Engineer: The target is a HicB family antitoxin from a type II toxin-antitoxin system of Betaproteobacteria: MVTFMAFVRRQADGSCTVEFPDLPGCVAVAAHPEHAGALAGDELARYLAALTQFGEPIPKPSSNAQLAHDPRRGNAELVAFGIDPRLLGLAHALTYHTL

The starting binder is this nanobody: QVKLQESGGGLVQPGGSLRLSCASSVPISSFEFMGWYRQAPGKQRELVAGIMYNGRTNYADSVKGRFTISRDDAKNTVFLQMNSLTTEDTAVYYCNALRLLRGDRYDYWGQGTQVTVSS

Predicted complex (target, then binder):
Amino acid sequence: MVTFMAFVRRQADGSCTVEFPDLPGCVAVAAHPEHAGALAGDELARYLAALTQFGEPIPKPSSNAQLAHDPRRGNAELVAFGIDPRLLGLAHALTYHTL
Amino acid sequence: QVKLQESGGGLVQPGGSLRLSCASSVPISSFEFMGWYRQAPGKQRELVAGIMYNGRTNYADSVKGRFTISRDDAKNTVFLQMNSLTTEDTAVYYCNALRLLRGDRYDYWGQGTQVTVSS
């Protein structure tokens, strides 16, 4: 399992945005907060699958500690998202994560 | 069944241009990635250019500034514009697409189109 931290923000209109600071352009928008997790998980899987075909290395995920004080966070909530690397066609990995 | 069909290959002089097309039997909006690979005789297949579902592009260093990948969702087609061609660009060019479907990864390949750059 590979884990990426996301910045989750509530907007004035009640929607949520989910941005992955390690993955430029990996963004999900949910009209209702209860859908944010599923939509962000889907976006993460799409982004990473496409990135593996680019031949670019998948960036090393930043830790919660690194992002807690990141100036880009502002008032965003930090939320962890896990993905099974086998779904991406990556090398075999039984990986530990604490979601 | 997903099918990818390349066209636009042929014989061209050095310095010339060609435009390759890859037509898909399904909407290309369903792919997370589409790209062009090439294989010259005696060499390994290499990525030439790719485009992600979100519009982000990437190019091999050897083609940057000369080749441009683009997509037209209405035509279900991805294009490769190849300018300032050299003999090193001679290869079979393959269209590739990637789709995630119900948690599974599917990679699709066309049959290839020959590009020959020769005086």

Where do they meet?

Analyst: At a mostly helical site, chiefly the target's Glu43 to Glu56, with Leu88 nearby. It mixes small alanines and aromatic rings with polar and charged side chains. Numbering runs sequentially along each chain and follows no antibody scheme. All structures and outcomes here are computed predictions, with no measurement behind them.

Engineer: The first trial is N58I, in CDR2. The binder's Asn58 rests against the target's Phe54. What happens?

Analyst: Predicted affinity decreases, so the starting design remains the incumbent, the best so far. Ile58 still meets the target's Phe54 and also reaches its Glu56, which leaves the decline unexplained.

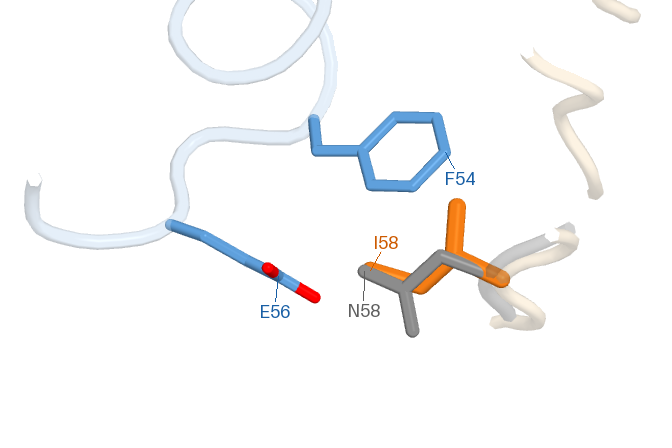
N58I is shown beside Phe54 and Glu56, with the old side chain gray, the new one orange and target residues blue. In every panel, a dashed line is a polar contact in that particular model; only those that persist from model to model count as bonds in the text.

Engineer: What about S29V in CDR1, where the serine only grazes the target's Arg46?

Analyst: Predicted affinity is essentially unchanged, and the incumbent stays. Valine is just as peripheral, so this position probably contributes little.

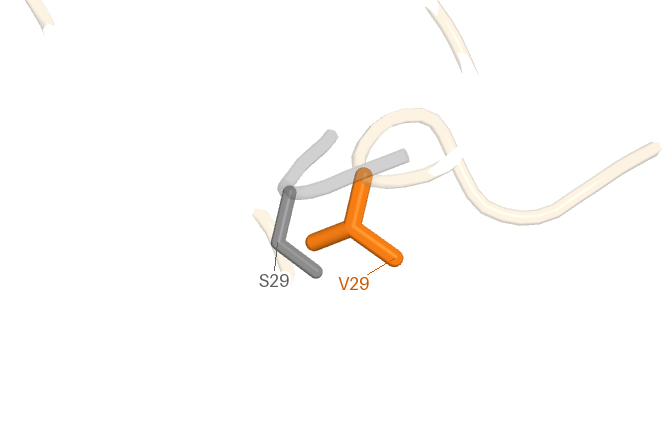
S29V is shown with no target residue near enough to draw.

Engineer: The binder's Phe33, also in CDR1, lies against the target's Ala50, Gln53 and Phe54. How does F33V fare?

Analyst: The modelled interface deteriorates. Valine keeps those partners, but the binder's Tyr53 loses the target's Ala50, and its Arg56 loses the target's Phe54. The cost may lie with these neighbours.

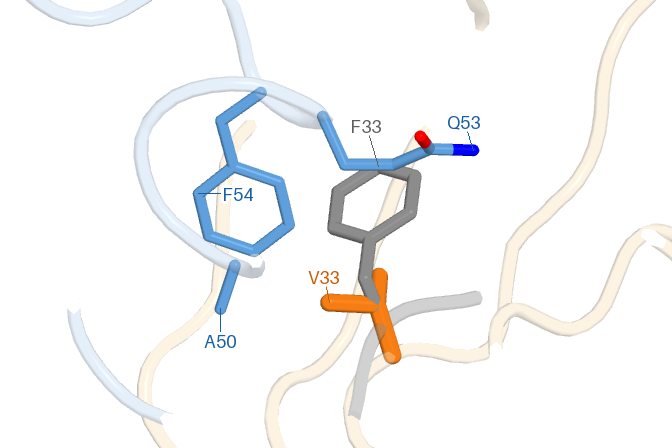
F33V is shown with the target's Ala50, Gln53 and Phe54.

Engineer: In CDR3, Leu98 touches the target's Ala49. What does L98W do?

Analyst: It is expected to reduce affinity. Tryptophan keeps that contact and hydrogen-bonds to the target's Gln53. However, the binder's Phe33, Tyr37 and Leu47 lose their respective links to the target's Ala50, Gln53 backbone and Phe54. The large ring seems to gain its bond by disturbing the surrounding fit.

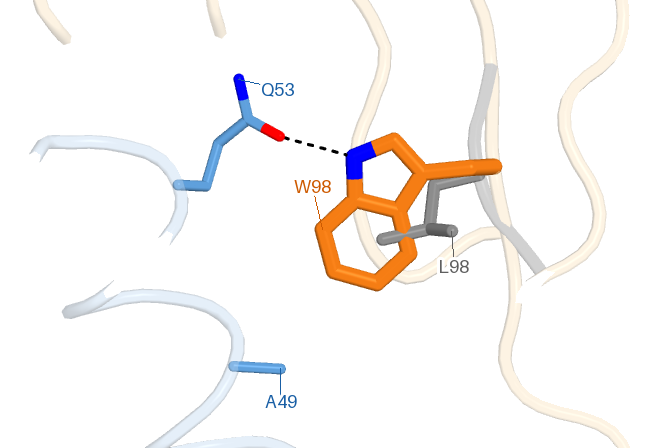
L98W is shown with the target's Ala49 and Gln53, the old binder overlaid on the new pose.

Engineer: And N58I/N96Y? The binder's Asn58 touches the target's Phe54, while Asn96 in CDR3 hydrogen-bonds to the target's Gln53.

Analyst: This variant is expected to be a weaker binder. Both positions keep their partners, and Tyr96 also leans on Gln53. Around that target glutamine, the binder's Tyr37 trades a backbone bond for a side-chain one, and its Arg105 loses a bond. That rearrangement may matter, but the pair cannot show what N96Y does alone.

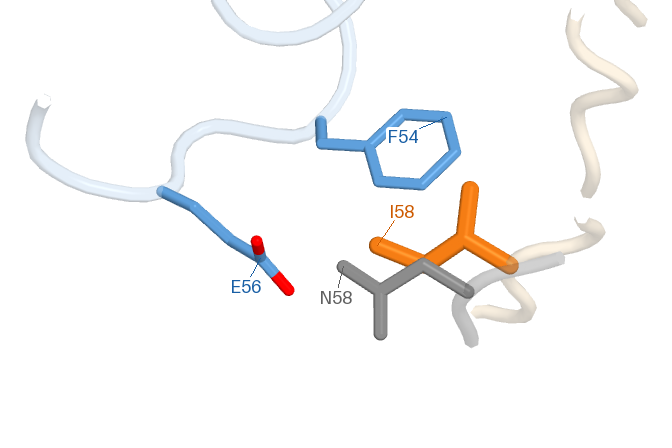
N58I is shown with the target's Phe54 and Glu56.

Engineer: Next is M52F/R105S. Met52 in CDR2 covers the target's Tyr47, Ala50 and Phe54. Arg105 in CDR3 hydrogen-bonds to the target's Thr52, Gln53 and Leu88 backbone.

Analyst: Predicted affinity decreases sharply, and no reliable pose emerges from which to read contacts. A rigid ring may fit poorly where flexible methionine sits, and serine lacks arginine's reach, but either mutation could be responsible.

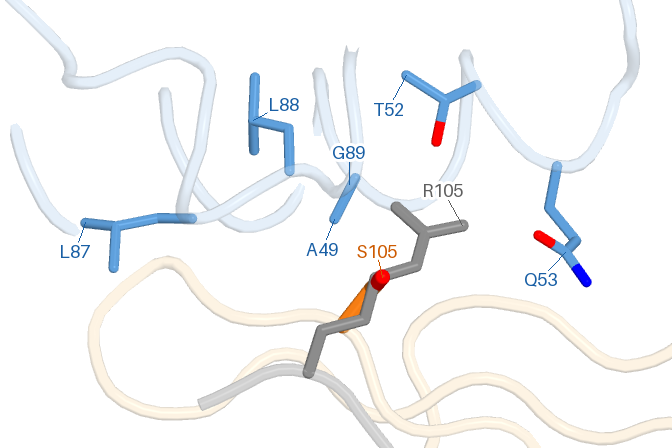
R105S is overlaid on the earlier design's pose, with the target's Ala49, Thr52, Gln53, Leu87, Leu88 and Gly89.

Engineer: Tyr53 in CDR2 hydrogen-bonds to the target's Glu43 and lies along its Arg46, Tyr47 and Ala50. What follows from Y53A?

Analyst: The modelled interface deteriorates severely, and the binder can no longer be placed with confidence. Alanine has neither the ring that spans these helical turns nor the bonding hydroxyl, which suggests the tyrosine is an anchor.

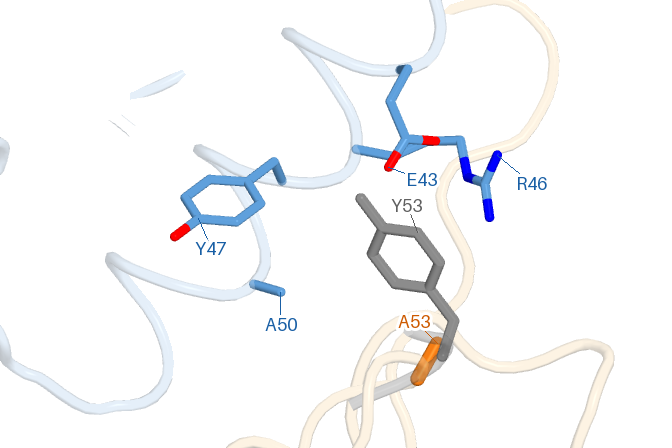
Y53A is shown with the target's Glu43, Arg46, Tyr47 and Ala50.

Engineer: How about R105H, replacing the arginine that reaches the target's Thr52, Gln53 and Leu88?

Analyst: That is expected to reduce affinity. Histidine merely brushes the target's Ala49, and the binder's Tyr37 loses its bond to the target's Gln53 backbone. Histidine is probably too short to reproduce arginine's hydrogen bonds.

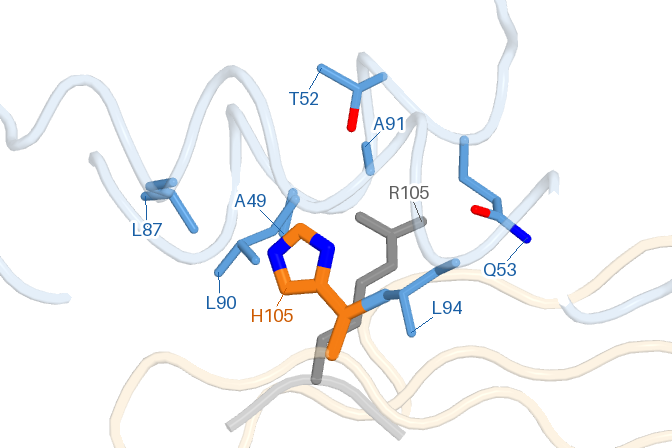
R105H is shown with the target's Ala49, Thr52, Gln53, Leu87, Leu90, Ala91 and Leu94.

Engineer: F33A replaces the ring that meets the target's Ala50, Gln53 and Phe54. What is the result?

Analyst: Predicted affinity increases, and F33A enters the incumbent. Alanine retains those partners. The binder's Asn58 gains a hydrogen bond to the target's Glu56, and its Leu98 reaches the target's Gln53, although its Arg56 leaves Phe54. A methyl group may let the surfaces settle together. Since valine fares worse than phenylalanine, shrinking alone is not enough, and branching near the backbone may matter.

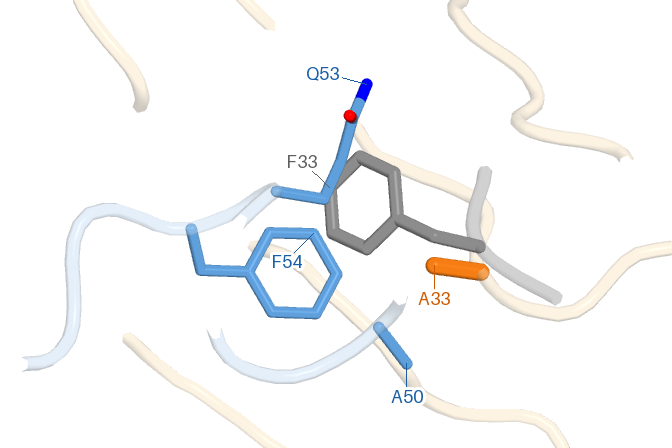
F33A is shown with the target's Ala50, Gln53 and Phe54.

Engineer: On that background comes E32D/M52Y. Glu32 in CDR1 forms a salt bridge with the target's Arg46, and the binder's Met52 contacts the target's Tyr47, Ala50 and Phe54.

Analyst: The result is expected to be a much weaker binder, with no dependable pose. Both pairs that put a ring at binder position 52 fare badly, hinting at crowding, though neither isolates that change.

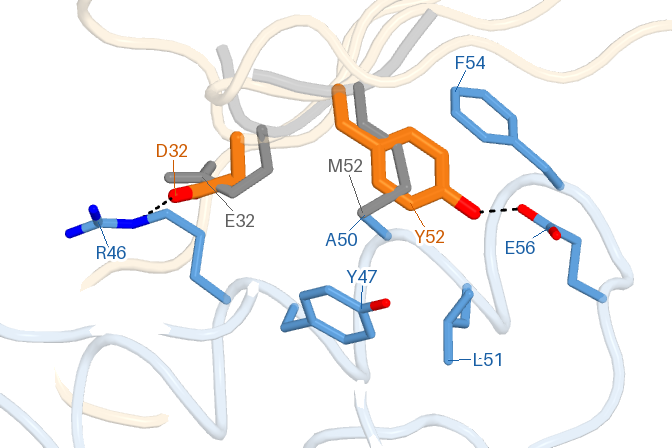
E32D/M52Y is shown with the target's Arg46, Tyr47, Ala50, Leu51, Phe54 and Glu56.

Engineer: Leu100 in CDR3 sits against the target's Ala45, Ala49 and Leu88. What does L100R bring?

Analyst: A decrease in predicted affinity. Of those partners, arginine keeps only Ala45, although the binder's Asn54 gains a bond to the target's Gly25 backbone. This nonpolar patch probably suits leucine better than a charged group.

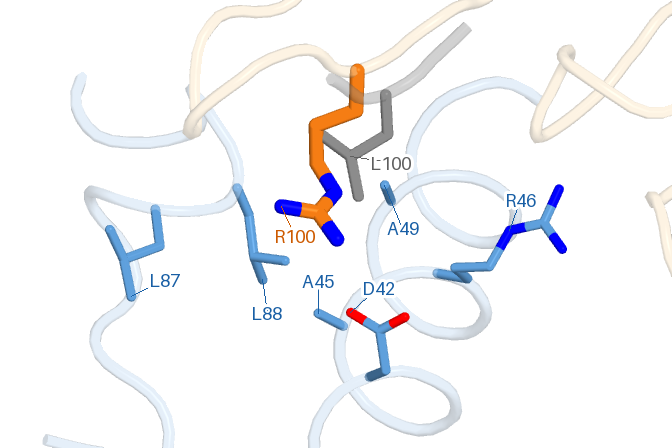
L100R is shown with the target's Asp42, Ala45, Arg46, Ala49, Leu87 and Leu88.

Engineer: And N54S in CDR2, where asparagine lightly brushes the target's Gly25 and Tyr47?

Analyst: The modelled interface deteriorates. Serine makes no consistent contact with the target. Asparagine's extra reach may help, but such faint contacts offer little explanation.

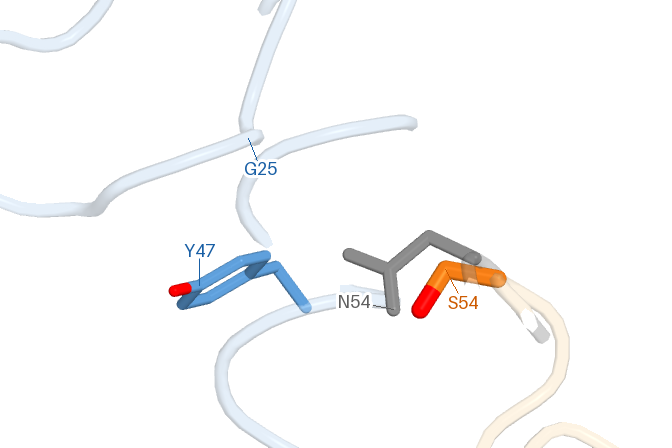
N54S is shown with the target's Gly25 and Tyr47.

Engineer: Now N58I is made alongside Ala33. Here the binder's Asn58 touches the target's Phe54 and hydrogen-bonds to its Glu56.

Analyst: In this setting it is expected to enhance affinity, and it is carried forward. Isoleucine lies against both residues, though the hydrogen bond goes, as does the salt bridge from the binder's Arg56 to Glu56. The contacts do not explain the gain. The same mutation is unfavorable with the binder's Phe33 present, so removing that ring may change how isoleucine fits.

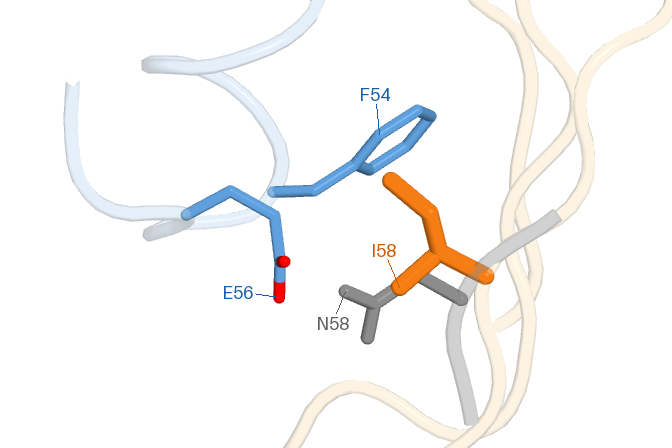
N58I is shown with the target's Phe54 and Glu56.

Engineer: What of E32D/N96Y? The binder's Glu32 pairs with the target's Arg46, and its Asn96 hydrogen-bonds to the target's Gln53.

Analyst: The modelled interface improves, and both mutations join the incumbent. Asp32 touches Arg46 without the salt bridge. Tyr96 keeps the hydrogen bond and lays its ring against the target's Gln53 and Phe54. The binder's Arg56 regains its salt bridge and its Tyr37 adds a bond to Gln53, while its Arg105 loses bonds to the target's Thr52 and Ala49 backbone. The added packing may outweigh the losses, but neither mutation can be credited alone.

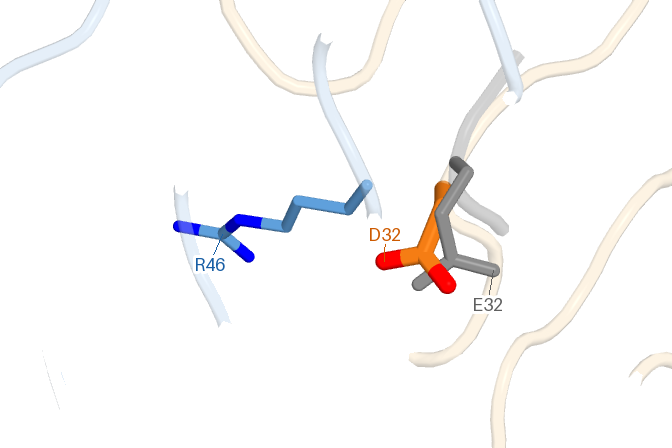
E32D is shown with the target's Arg46.

Engineer: Gly50 in CDR2 scarcely reaches the target's Phe54. How does G50L turn out?

Analyst: Predicted affinity decreases steeply. Leucine does press against Phe54, but the binder shifts. Despite new contacts elsewhere in CDR2, its Asp32, Ala33 and Tyr37 lose their respective links to the target's Arg46, Ala50 and Gln53 backbone. The earlier pose apparently has no room for leucine.

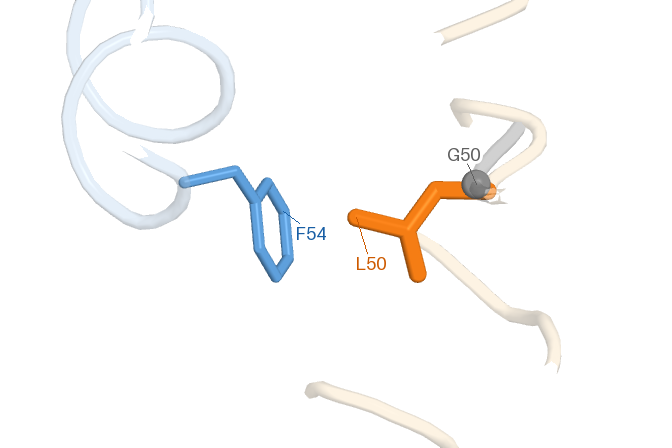
G50L is shown with the target's Phe54, the old binder overlaid on the new pose.

Engineer: Consider D32Q/Y53R. The binder's Asp32 touches the target's Arg46, and its Tyr53 meets the target's Glu43, Arg46 and Tyr47.

Analyst: The pair is expected to reduce affinity greatly. Gln32 keeps its partner. Arg53 forms a salt bridge with Glu43 but brings positive charge close to Arg46, and the binder's Met52 and Arg56 lose their links to the target's Phe54 and Tyr47, respectively. Repulsion and the missing ring are plausible causes, though D32Q may contribute.

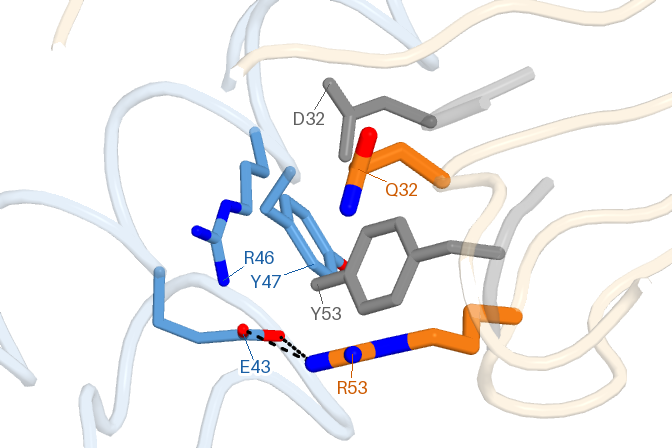
D32Q/Y53R is shown with the target's Glu43, Arg46 and Tyr47.

Engineer: And G50S/D104G? The binder's Gly50 skims the target's Phe54, and Asp104 in CDR3 just reaches the target's Leu87.

Analyst: The modelled interface deteriorates drastically, leaving no trustworthy pose. As with leucine, a side chain at binder position 50 may crowd the interface, but a new glycine could also loosen CDR3.

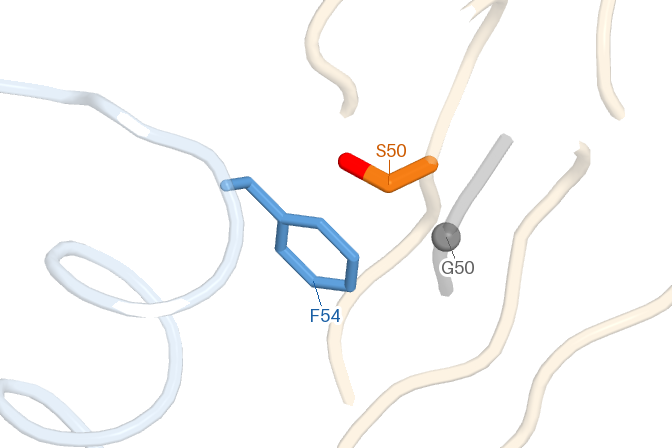
G50S is shown with the target's Phe54.

Engineer: Which design comes out best overall?

Analyst: The one carrying E32D/F33A/N58I/N96Y. Its interface is confidently modelled, and it is expected to be a much stronger binder than the start: QVKLQESGGGLVQPGGSLRLSCASSVPISSFDAMGWYRQAPGKQRELVAGIMYNGRTIYADSVKGRFTISRDDAKNTVFLQMNSLTTEDTAVYYCYALRLLRGDRYDYWGQGTQVTVSS

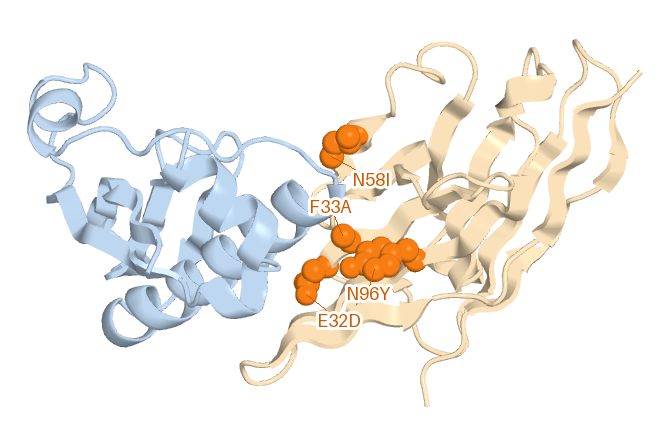
The final complex is shown with the target pale blue, the binder pale orange and side chains that differ from the start as orange spheres.

Engineer: So what does this target want from a binder?

Analyst: The predictions favor surrounding the target's Phe54 with nonpolar surface, supplied by the binder's Ala33, Leu47, Met52, Ile58 and Tyr96. Ile58 helps only once Ala33 is in place. They also favor hydrogen bonds to the target's Gln53 from the binder's Tyr37, Tyr96 and long Arg105.

Along the helix, they favor tyrosine at binder position 53 against the target's Glu43, Arg46 and Tyr47, and leucines at binder positions 98 and 100 over the target's Ala49. The binder's Arg56 links the target's Tyr47 and Glu56, while the best design does without a salt bridge from binder position 32.

In the binder, the predictions argue against valine at 33, tryptophan at 98, arginine at 100, shortening Asn54 or Arg105, and above all replacing Tyr53 or enlarging Gly50. Rings at 52 also look risky, though that evidence comes only from paired mutations.